Side-chain swaps in a nanobody directed at a BrnT family toxin

The starting design was a nanobody (VHH) modelled with all of its CDR loops against a bacterial BrnT family toxin. All structures and binding effects described here are computed estimates and would require experimental confirmation. Residues are numbered sequentially along each chain, not by an antibody scheme.

Target sequence: MYDWDDAKREWTLETRGLDFADMDRFDWESALVANDGRADYGEVRFVAIGLLDGETCVVCYTHRGAGIRIISLRKASRKERNLYHGT

Starting design: QVQLVESGGGSVQAGGSLRLSCAASGRTDTLVAMAWFRQAPGKERENVAVIKSPGDITYYAESVKGRFTISRDNAKNTVYLQMNSLKPEDTAVYYCAAALFYSGKSLRTSDYDYWGQGTQVTVSS

Structure prediction before any mutation:
Amino acid sequence: MYDWDDAKREWTLETRGLDFADMDRFDWESALVANDGRADYGEVRFVAIGLLDGETCVVCYTHRGAGIRIISLRKASRKERNLYHGT
Amino acid sequence: QVQLVESGGGSVQAGGSLRLSCAASGRTDTLVAMAWFRQAPGKERENVAVIKSPGDITYYAESVKGRFTISRDNAKNTVYLQMNSLKPEDTAVYYCAAALFYSGKSLRTSDYDYWGQGTQVTVSS
Repeated sequence: MYDWDDAKREWTLETRGLDFADMDRFDWESALVANDGRADYGEVRFVAIGLLDGETCVVCYTHRGAGIRIISLRKASRKERNLYHGT
Repeated sequence: QVQLVESGGGSVQAGGSLRLSCAASGRTDTLVAMAWFRQAPGKERENVAVIKSPGDITYYAESVKGRFTISRDNAKNTVYLQMNSLKPEDTAVYYCAAALFYSGKSLRTSDYDYWGQGTQVTVSS
């Protein structure tokens, strides 16, 4: 199950046109997933590059019990799209 | 760092069952995939099953599909391989592996960062 900060969800929708609530349509099966070991604020974070409604997106998340908490969601950069499609 | 220790190997007659365990310790919260591989004498190490985080998305090699089940107990940091309907062809050293990154099915040995020492499984006819 997905969780998030409501203010961050609203900001992301307003500024990027992306809604955290749409993450139930994210294609985890084809995603690239990695631990984000370079950012450390006392919790383990992960980055996934994958498809959300046909758009290559990047989600940053952390684990909360059996679910995940969405920290950020954005469209992939050109380099990130190339990494995703060229694997 | 992560350490992986396999257990549960042994000898069994064809048609029998075994359950392998892989206990993970260390920085296990950084892992995104775990897998079982096997290596029979004179053959290359090959993927048997993969389990990915999040969602416990699984993959099985065609030769074991329907007979083997990979599963995870996050509270114990342990991954299991339930092996049913064992055949002599399943005789191999079984290795647990873990990854900090995955792309697609993660079927190659080079996709994995951490490895256990292996546990022997012998299936006699």

In CDR1, binder D29 lay against target V44, T30 against target N35, and V32 against target V33, A34 and F46. In CDR2, K52 hydrogen-bonded to the backbone of target E29, P54 touched target W28 and Y61, and I57 also rested on that tryptophan. CDR3 ran along a target strand, with L100 and Y102 making main-chain hydrogen bonds to target N35 and V33, respectively, and F101 covering target L32 and A34. Each trial made one swap in the binder and was compared with the running best, initially this design.

In trial 1, the model suggested that I57A left affinity for the target far lower than before. The CDR2 isoleucine had rested on the helical target residue W28, and the alanine variant could not be placed reliably. A methyl group was probably too short to cover the indole ring. The swap was dropped.

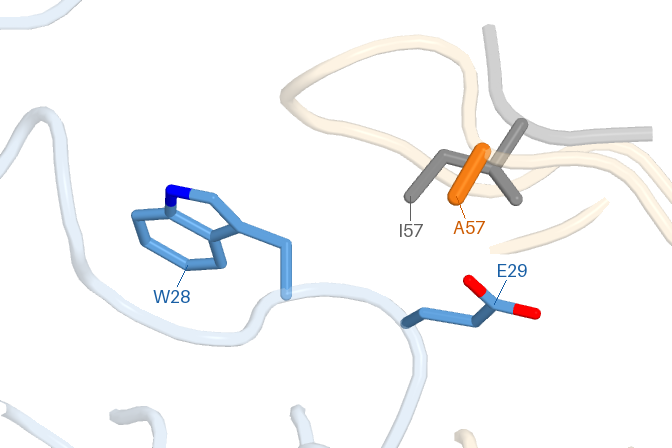
Binder swap I57A near target W28 and E29, with the old side chain gray, the new one orange and target residues blue, as in all close-ups. In every panel, a dashed line is a polar contact in that particular model; the text goes by what most predictions agree on, which may be fewer bonds.

When introduced in trial 2, S103K improved predicted binding. The CDR3 serine had only grazed target A31, L32 and T87. Lysine lay against target L32 and Y84 and hydrogen-bonded to the backbone of target L83 and Y84. Its methylene chain plausibly supplied nonpolar contact while its amine reached carbonyls at the end of a helix. This variant became the running best.

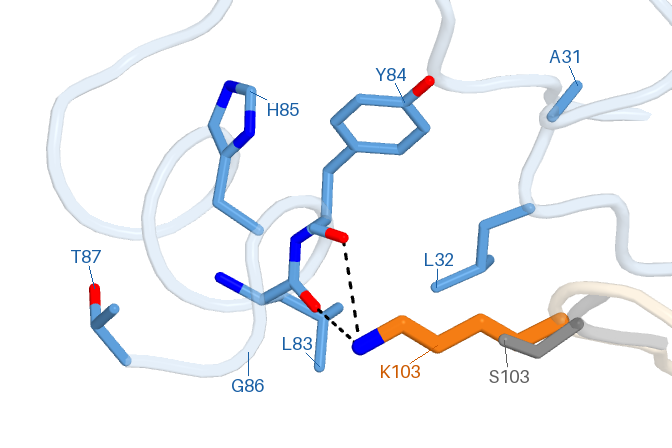
Binder swap S103K with target A31, L32 and L83 through T87.

In trial 3, P54T appeared in the model to impair binding severely. The CDR2 proline had nestled against target W28, Y61 and I68, whereas threonine gave no dependable binding arrangement. Proline's compact nonpolar ring may both fit this patch and restrain the loop. It was retained.

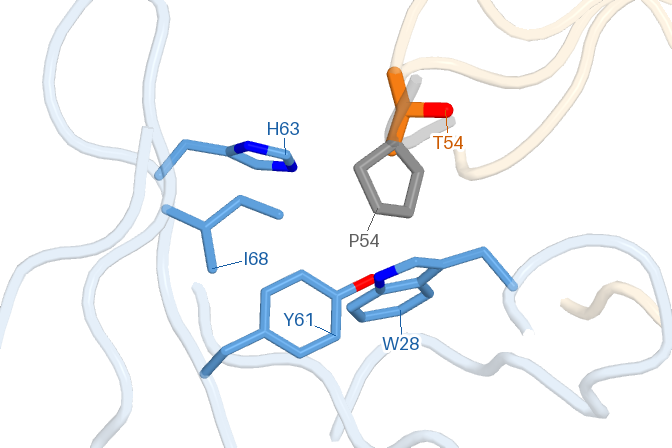
Binder swap P54T with target W28, Y61, H63 and I68, the variant overlaid on the earlier design's pose.

For trial 4, the calculation indicated that D29E left affinity about where it was. Both acidic side chains at this CDR1 position leaned on V44, in a target loop, so the extra methylene seemed to add little. The running best was unchanged.

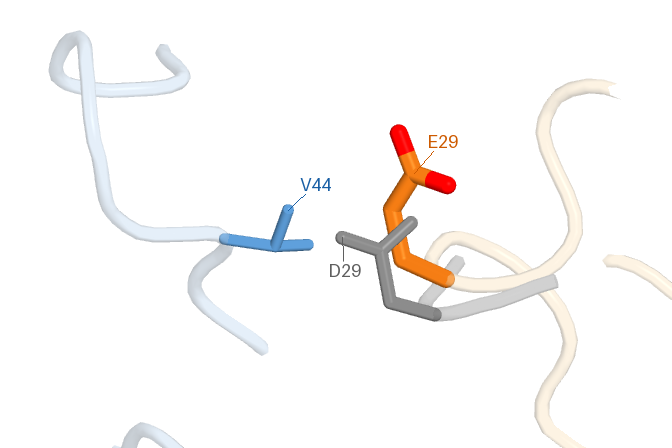
Binder swap D29E beside target V44.

Placed at the same position in trial 5, D29W greatly weakened predicted binding. Tryptophan still touched target V44, so the contacts did not explain the loss. The bulky ring or the removal of negative charge may have been responsible. Aspartate stayed.

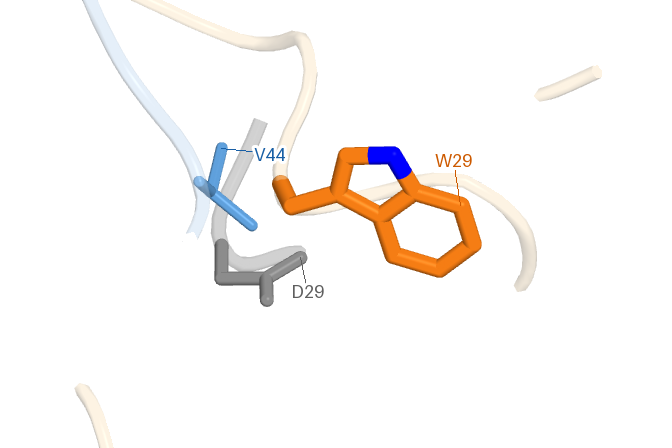
Binder swap D29W beside target V44.

In trial 6, S53I appeared to reduce modelled binding sharply. The CDR2 serine had made marginal contact with target V33, Y61 and H63, and isoleucine merely brushed V33 and H63. A branched side chain might have disturbed the loop next to binder P54, although these faint contacts could not establish that. The swap was discarded.

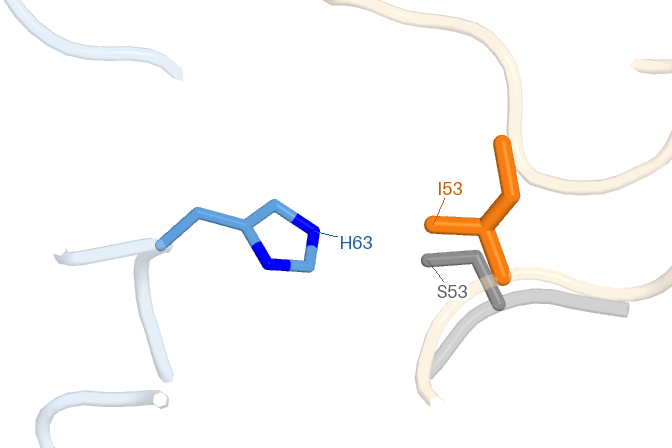
Binder swap S53I near target H63.

The model suggested in trial 7 that P54F left affinity much lower. Proline's contacts with target W28, Y61 and I68 gave way to an uncertain placement of the binder. Since phenylalanine is also nonpolar, this position apparently needed proline's shape or backbone restraint as well as hydrophobicity. Proline was again kept.

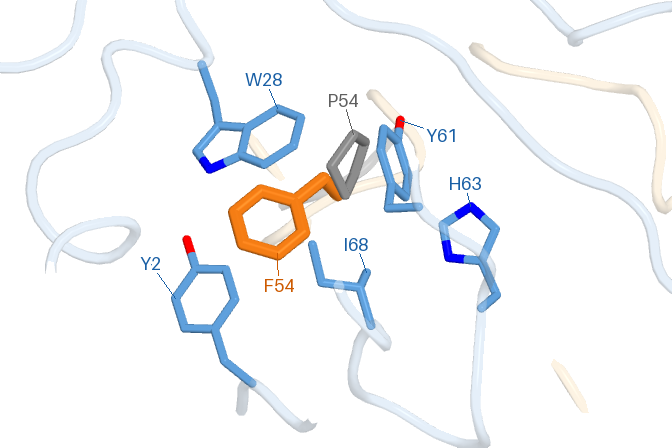
Binder swap P54F among target Y2, W28, Y61, H63 and I68.

When made in trial 8, L31E impaired predicted binding. Leucine and glutamate at this CDR1 position each only skimmed target F46, leaving the decline unexplained by contacts. One possibility was that leucine supported the loop in a way that a charged residue could not. The swap was not carried forward.

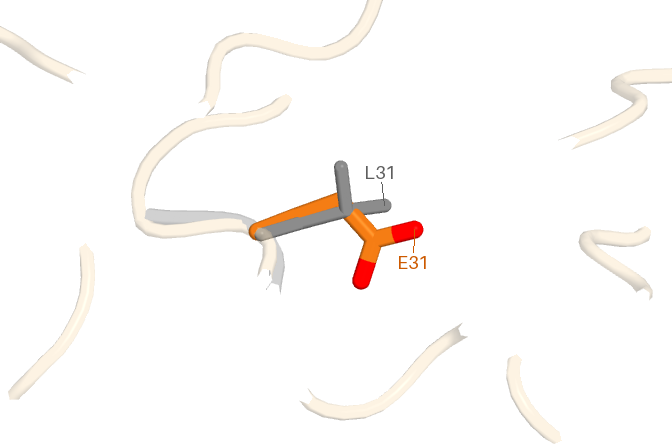
Binder swap L31E, with no target residue close enough to be drawn.

In trial 9, G55M appeared to strengthen computed binding. The CDR2 glycine had made no lasting contact, while methionine reached target M1, Y2 and W28. Its flexible, nonpolar side chain likely extended the hydrophobic patch already formed by binder P54 and I57. The swap joined S103K in the running best.

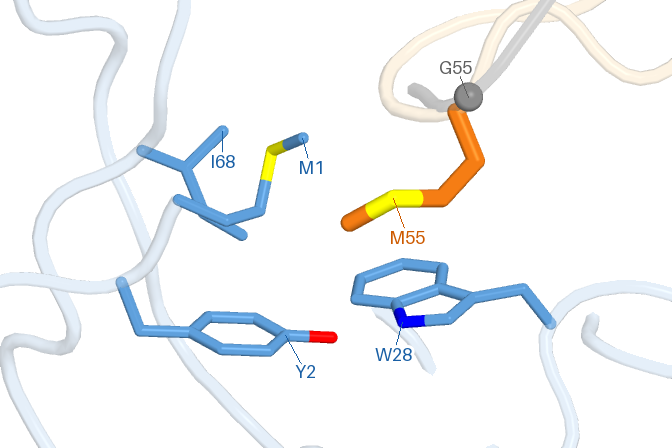
Binder swap G55M with target M1, Y2, W28 and I68.

For trial 10, the model indicated that A33V left affinity higher than before. Neither alanine nor valine at this CDR1 position touched the target consistently, so direct contacts did not account for the gain. Valine may have filled space within the nanobody and steadied its loops. It was carried forward with S103K and G55M.

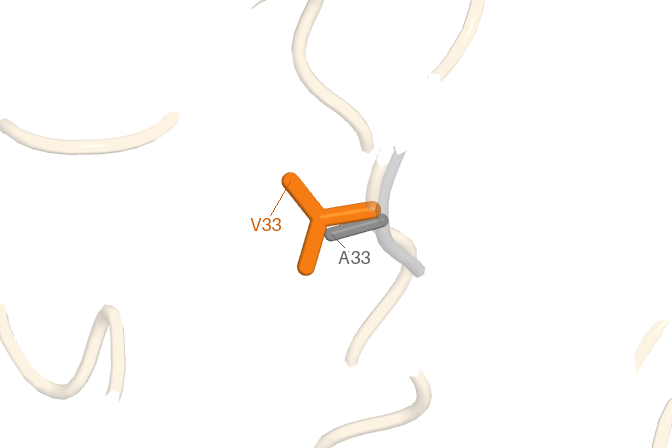
Binder swap A33V, with no target residue near enough to be shown.

Introduced in trial 11, P54D strongly impaired predicted binding. In place of proline's contacts with target W28, Y61 and I68, aspartate lay against target F46 and Y61 and hydrogen-bonded to the latter. Binder M55 also lost contact with target Y2. The new bond evidently did not compensate for losing proline's fit, consistent with the threonine and phenylalanine results. The running best stood.

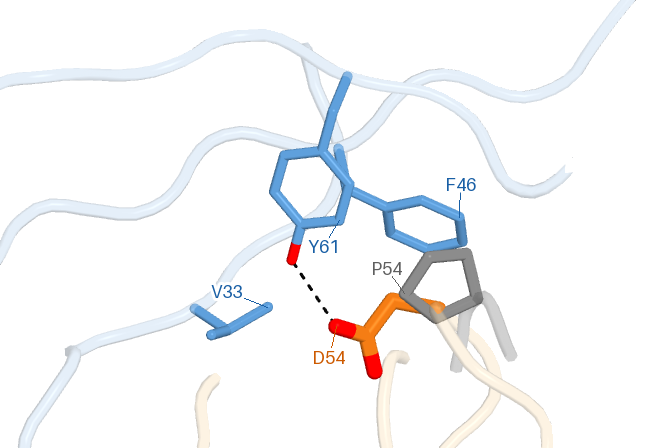
Binder swap P54D with target V33, F46 and Y61, the old binder overlaid on the new pose.

In trial 12, R27K appeared to have essentially no effect on modelled binding. The CDR1 arginine had scarcely reached target V44, and lysine made no persistent contact. Exchanging one positive residue for another at the rim probably mattered little. Arginine remained.

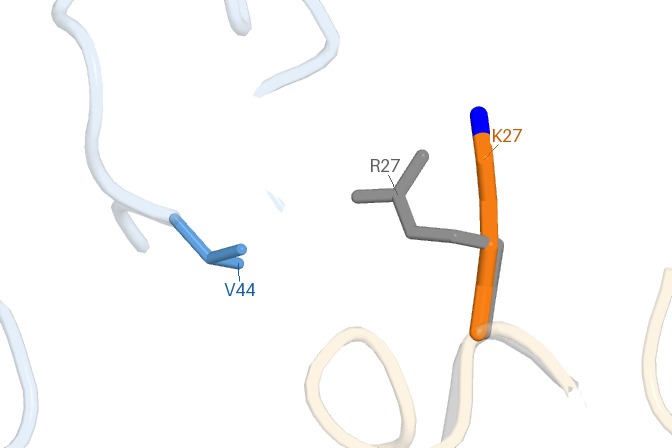
Binder swap R27K near target V44.

The calculation for trial 13 suggested that L100F left affinity roughly unchanged. Both residues at this CDR3 position made the same main-chain hydrogen bond with target N35, and the aromatic ring found no additional partner. The swap was not adopted.

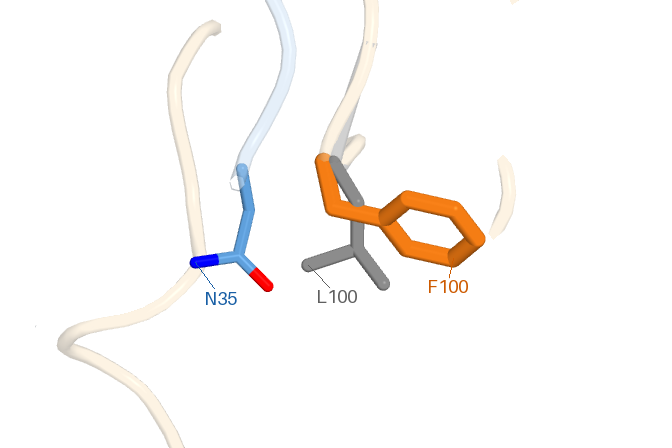
Binder swap L100F beside target N35.

When introduced in trial 14, L100R had no clear effect on predicted binding. The main-chain bond to target N35 persisted. With aliphatic, aromatic and charged residues faring alike, the position seemed to contribute chiefly through its backbone. Leucine stayed in the running best.

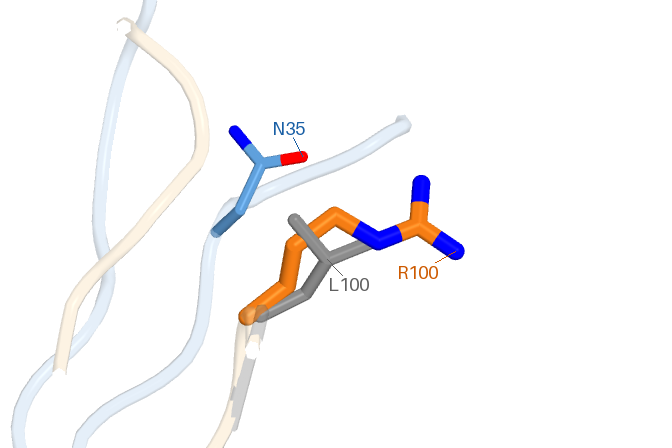
Binder swap L100R beside target N35.

In trial 15, V32F appeared in the model to weaken binding drastically. The CDR1 valine had fitted against the target strand residues V33 and F46, and the phenylalanine variant yielded no trustworthy complex. The space probably could not accommodate an aromatic ring. Valine was retained.

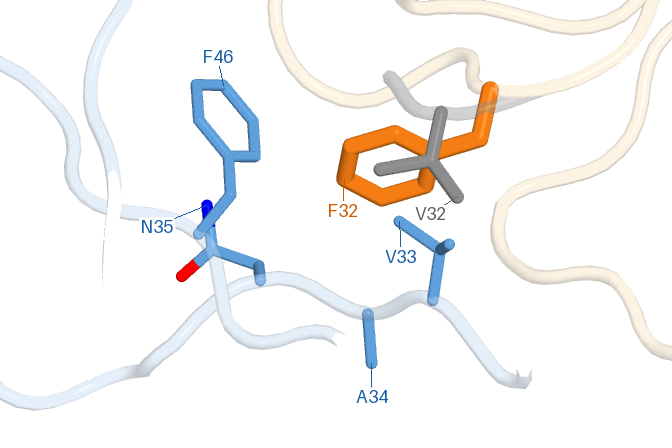
Binder swap V32F with target V33, A34, N35 and F46.

Trial 16 repeated D29W, now with G55M and A33V present, and the model suggested that it left affinity lower. Contact with target V44 was again preserved and offered no explanation. The penalty was plain but smaller than in trial 5, indicating that its size might depend on the rest of the design. The swap was again dropped.

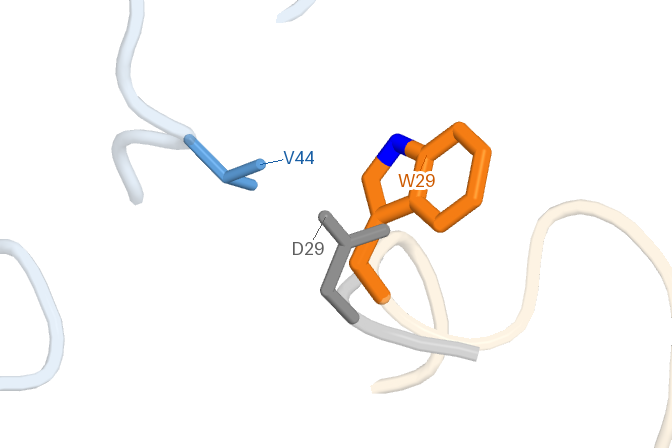
Binder swap D29W in the later design, beside target V44.

Placed in CDR3 in trial 17, Y102K severely impaired predicted binding. Like tyrosine, lysine touched target V33 and shared a main-chain hydrogen bond with it, and it added bonds to the backbone of target W28, E29 and A31. However, binder K52, L100 and K103 lost their hydrogen bonds to target E29, N35 and L83, respectively. The new amine may have competed with K52 for the same stretch of backbone and shifted CDR3. Tyrosine was kept.

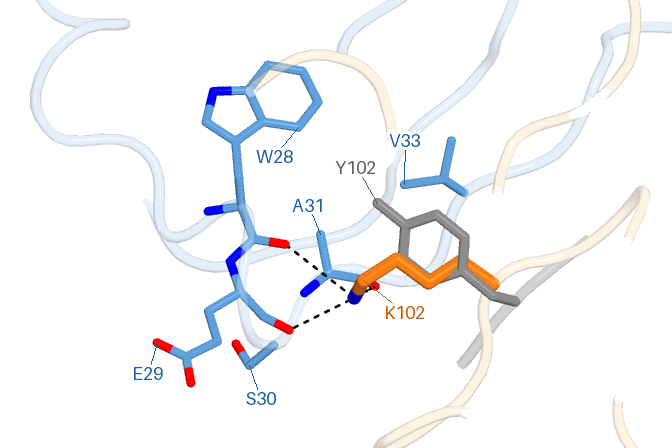
Binder swap Y102K with target W28, E29, S30, A31 and V33.

In trial 18, F101L appeared to make little difference to computed binding. The CDR3 phenylalanine had covered target L32 and A34. Leucine reached only A34, which binder V32 now also touched, perhaps offsetting the lost contact. The running best did not change.

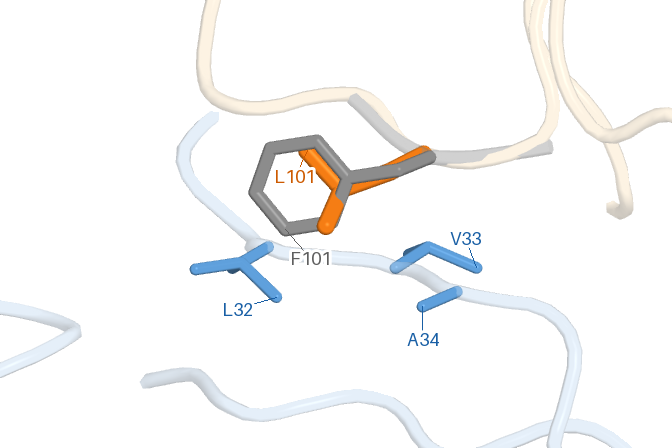
Binder swap F101L with target L32, V33 and A34.

For trial 19, the model suggested that K103P left affinity lower than before. Lysine had rested on target L32 and Y84 and bonded to the backbone of target L83, whereas proline only grazed target L32 and T87. Binder F101 and Y102 also lost their packing against target L32 and V33, respectively. Binder V32 gained contact with target A34, and K52 gained bonds to the backbone of target W28 and A31, but these were apparently insufficient. Proline probably lacked lysine's reach and may have distorted CDR3. Lysine was retained.

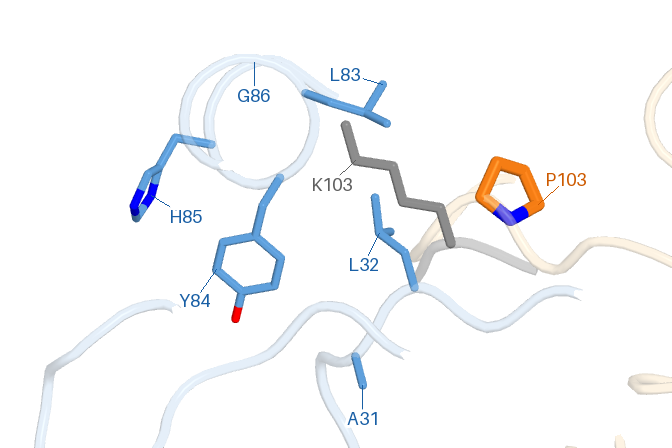
Binder swap K103P with target A31, L32 and L83 through G86.

The best design overall carried A33V, G55M and S103K. It was predicted to bind far better than the starting design, and its interface was modelled with confidence.

Final design: QVQLVESGGGSVQAGGSLRLSCAASGRTDTLVVMAWFRQAPGKERENVAVIKSPMDITYYAESVKGRFTISRDNAKNTVYLQMNSLKPEDTAVYYCAAALFYKGKSLRTSDYDYWGQGTQVTVSS

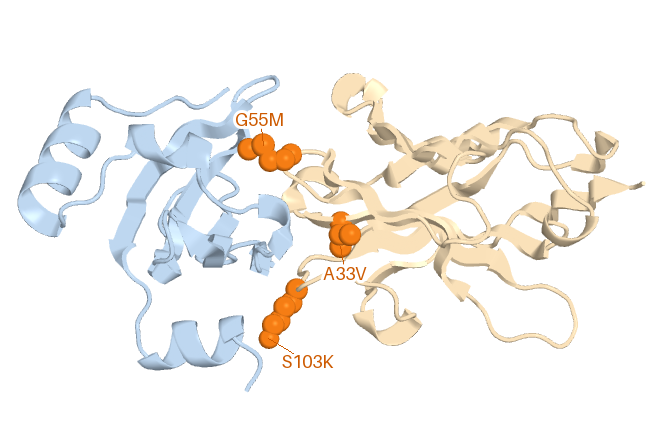
The final complex, with the target pale blue, the binder pale orange and side chains that differ from the start as orange spheres.

Taken together, the predictions favored nonpolar CDR2 side chains around target W28: proline at binder position 54, which also met target Y61 and I68, methionine at 55, reaching target Y2, and isoleucine over alanine at 57. Alongside them, binder K52 bonded to the backbone of target E29, though it was never varied. In CDR3, they favored main-chain pairing with target V33 and N35, with a tolerant position 100, phenylalanine or leucine at 101, tyrosine over lysine at 102, and a long lysine at 103 reaching target L32, L83 and Y84. In CDR1, they favored an acidic residue at 29, a compact valine at 32 against target V33 and F46, and valine at 33 despite its lack of steady contact.

The predictions disfavored every tested replacement of binder P54, added bulk at 29, 32 or 53, glutamate at 31 and proline at 103. Extra hydrogen bonds did not improve predicted binding when they came at the expense of established contacts.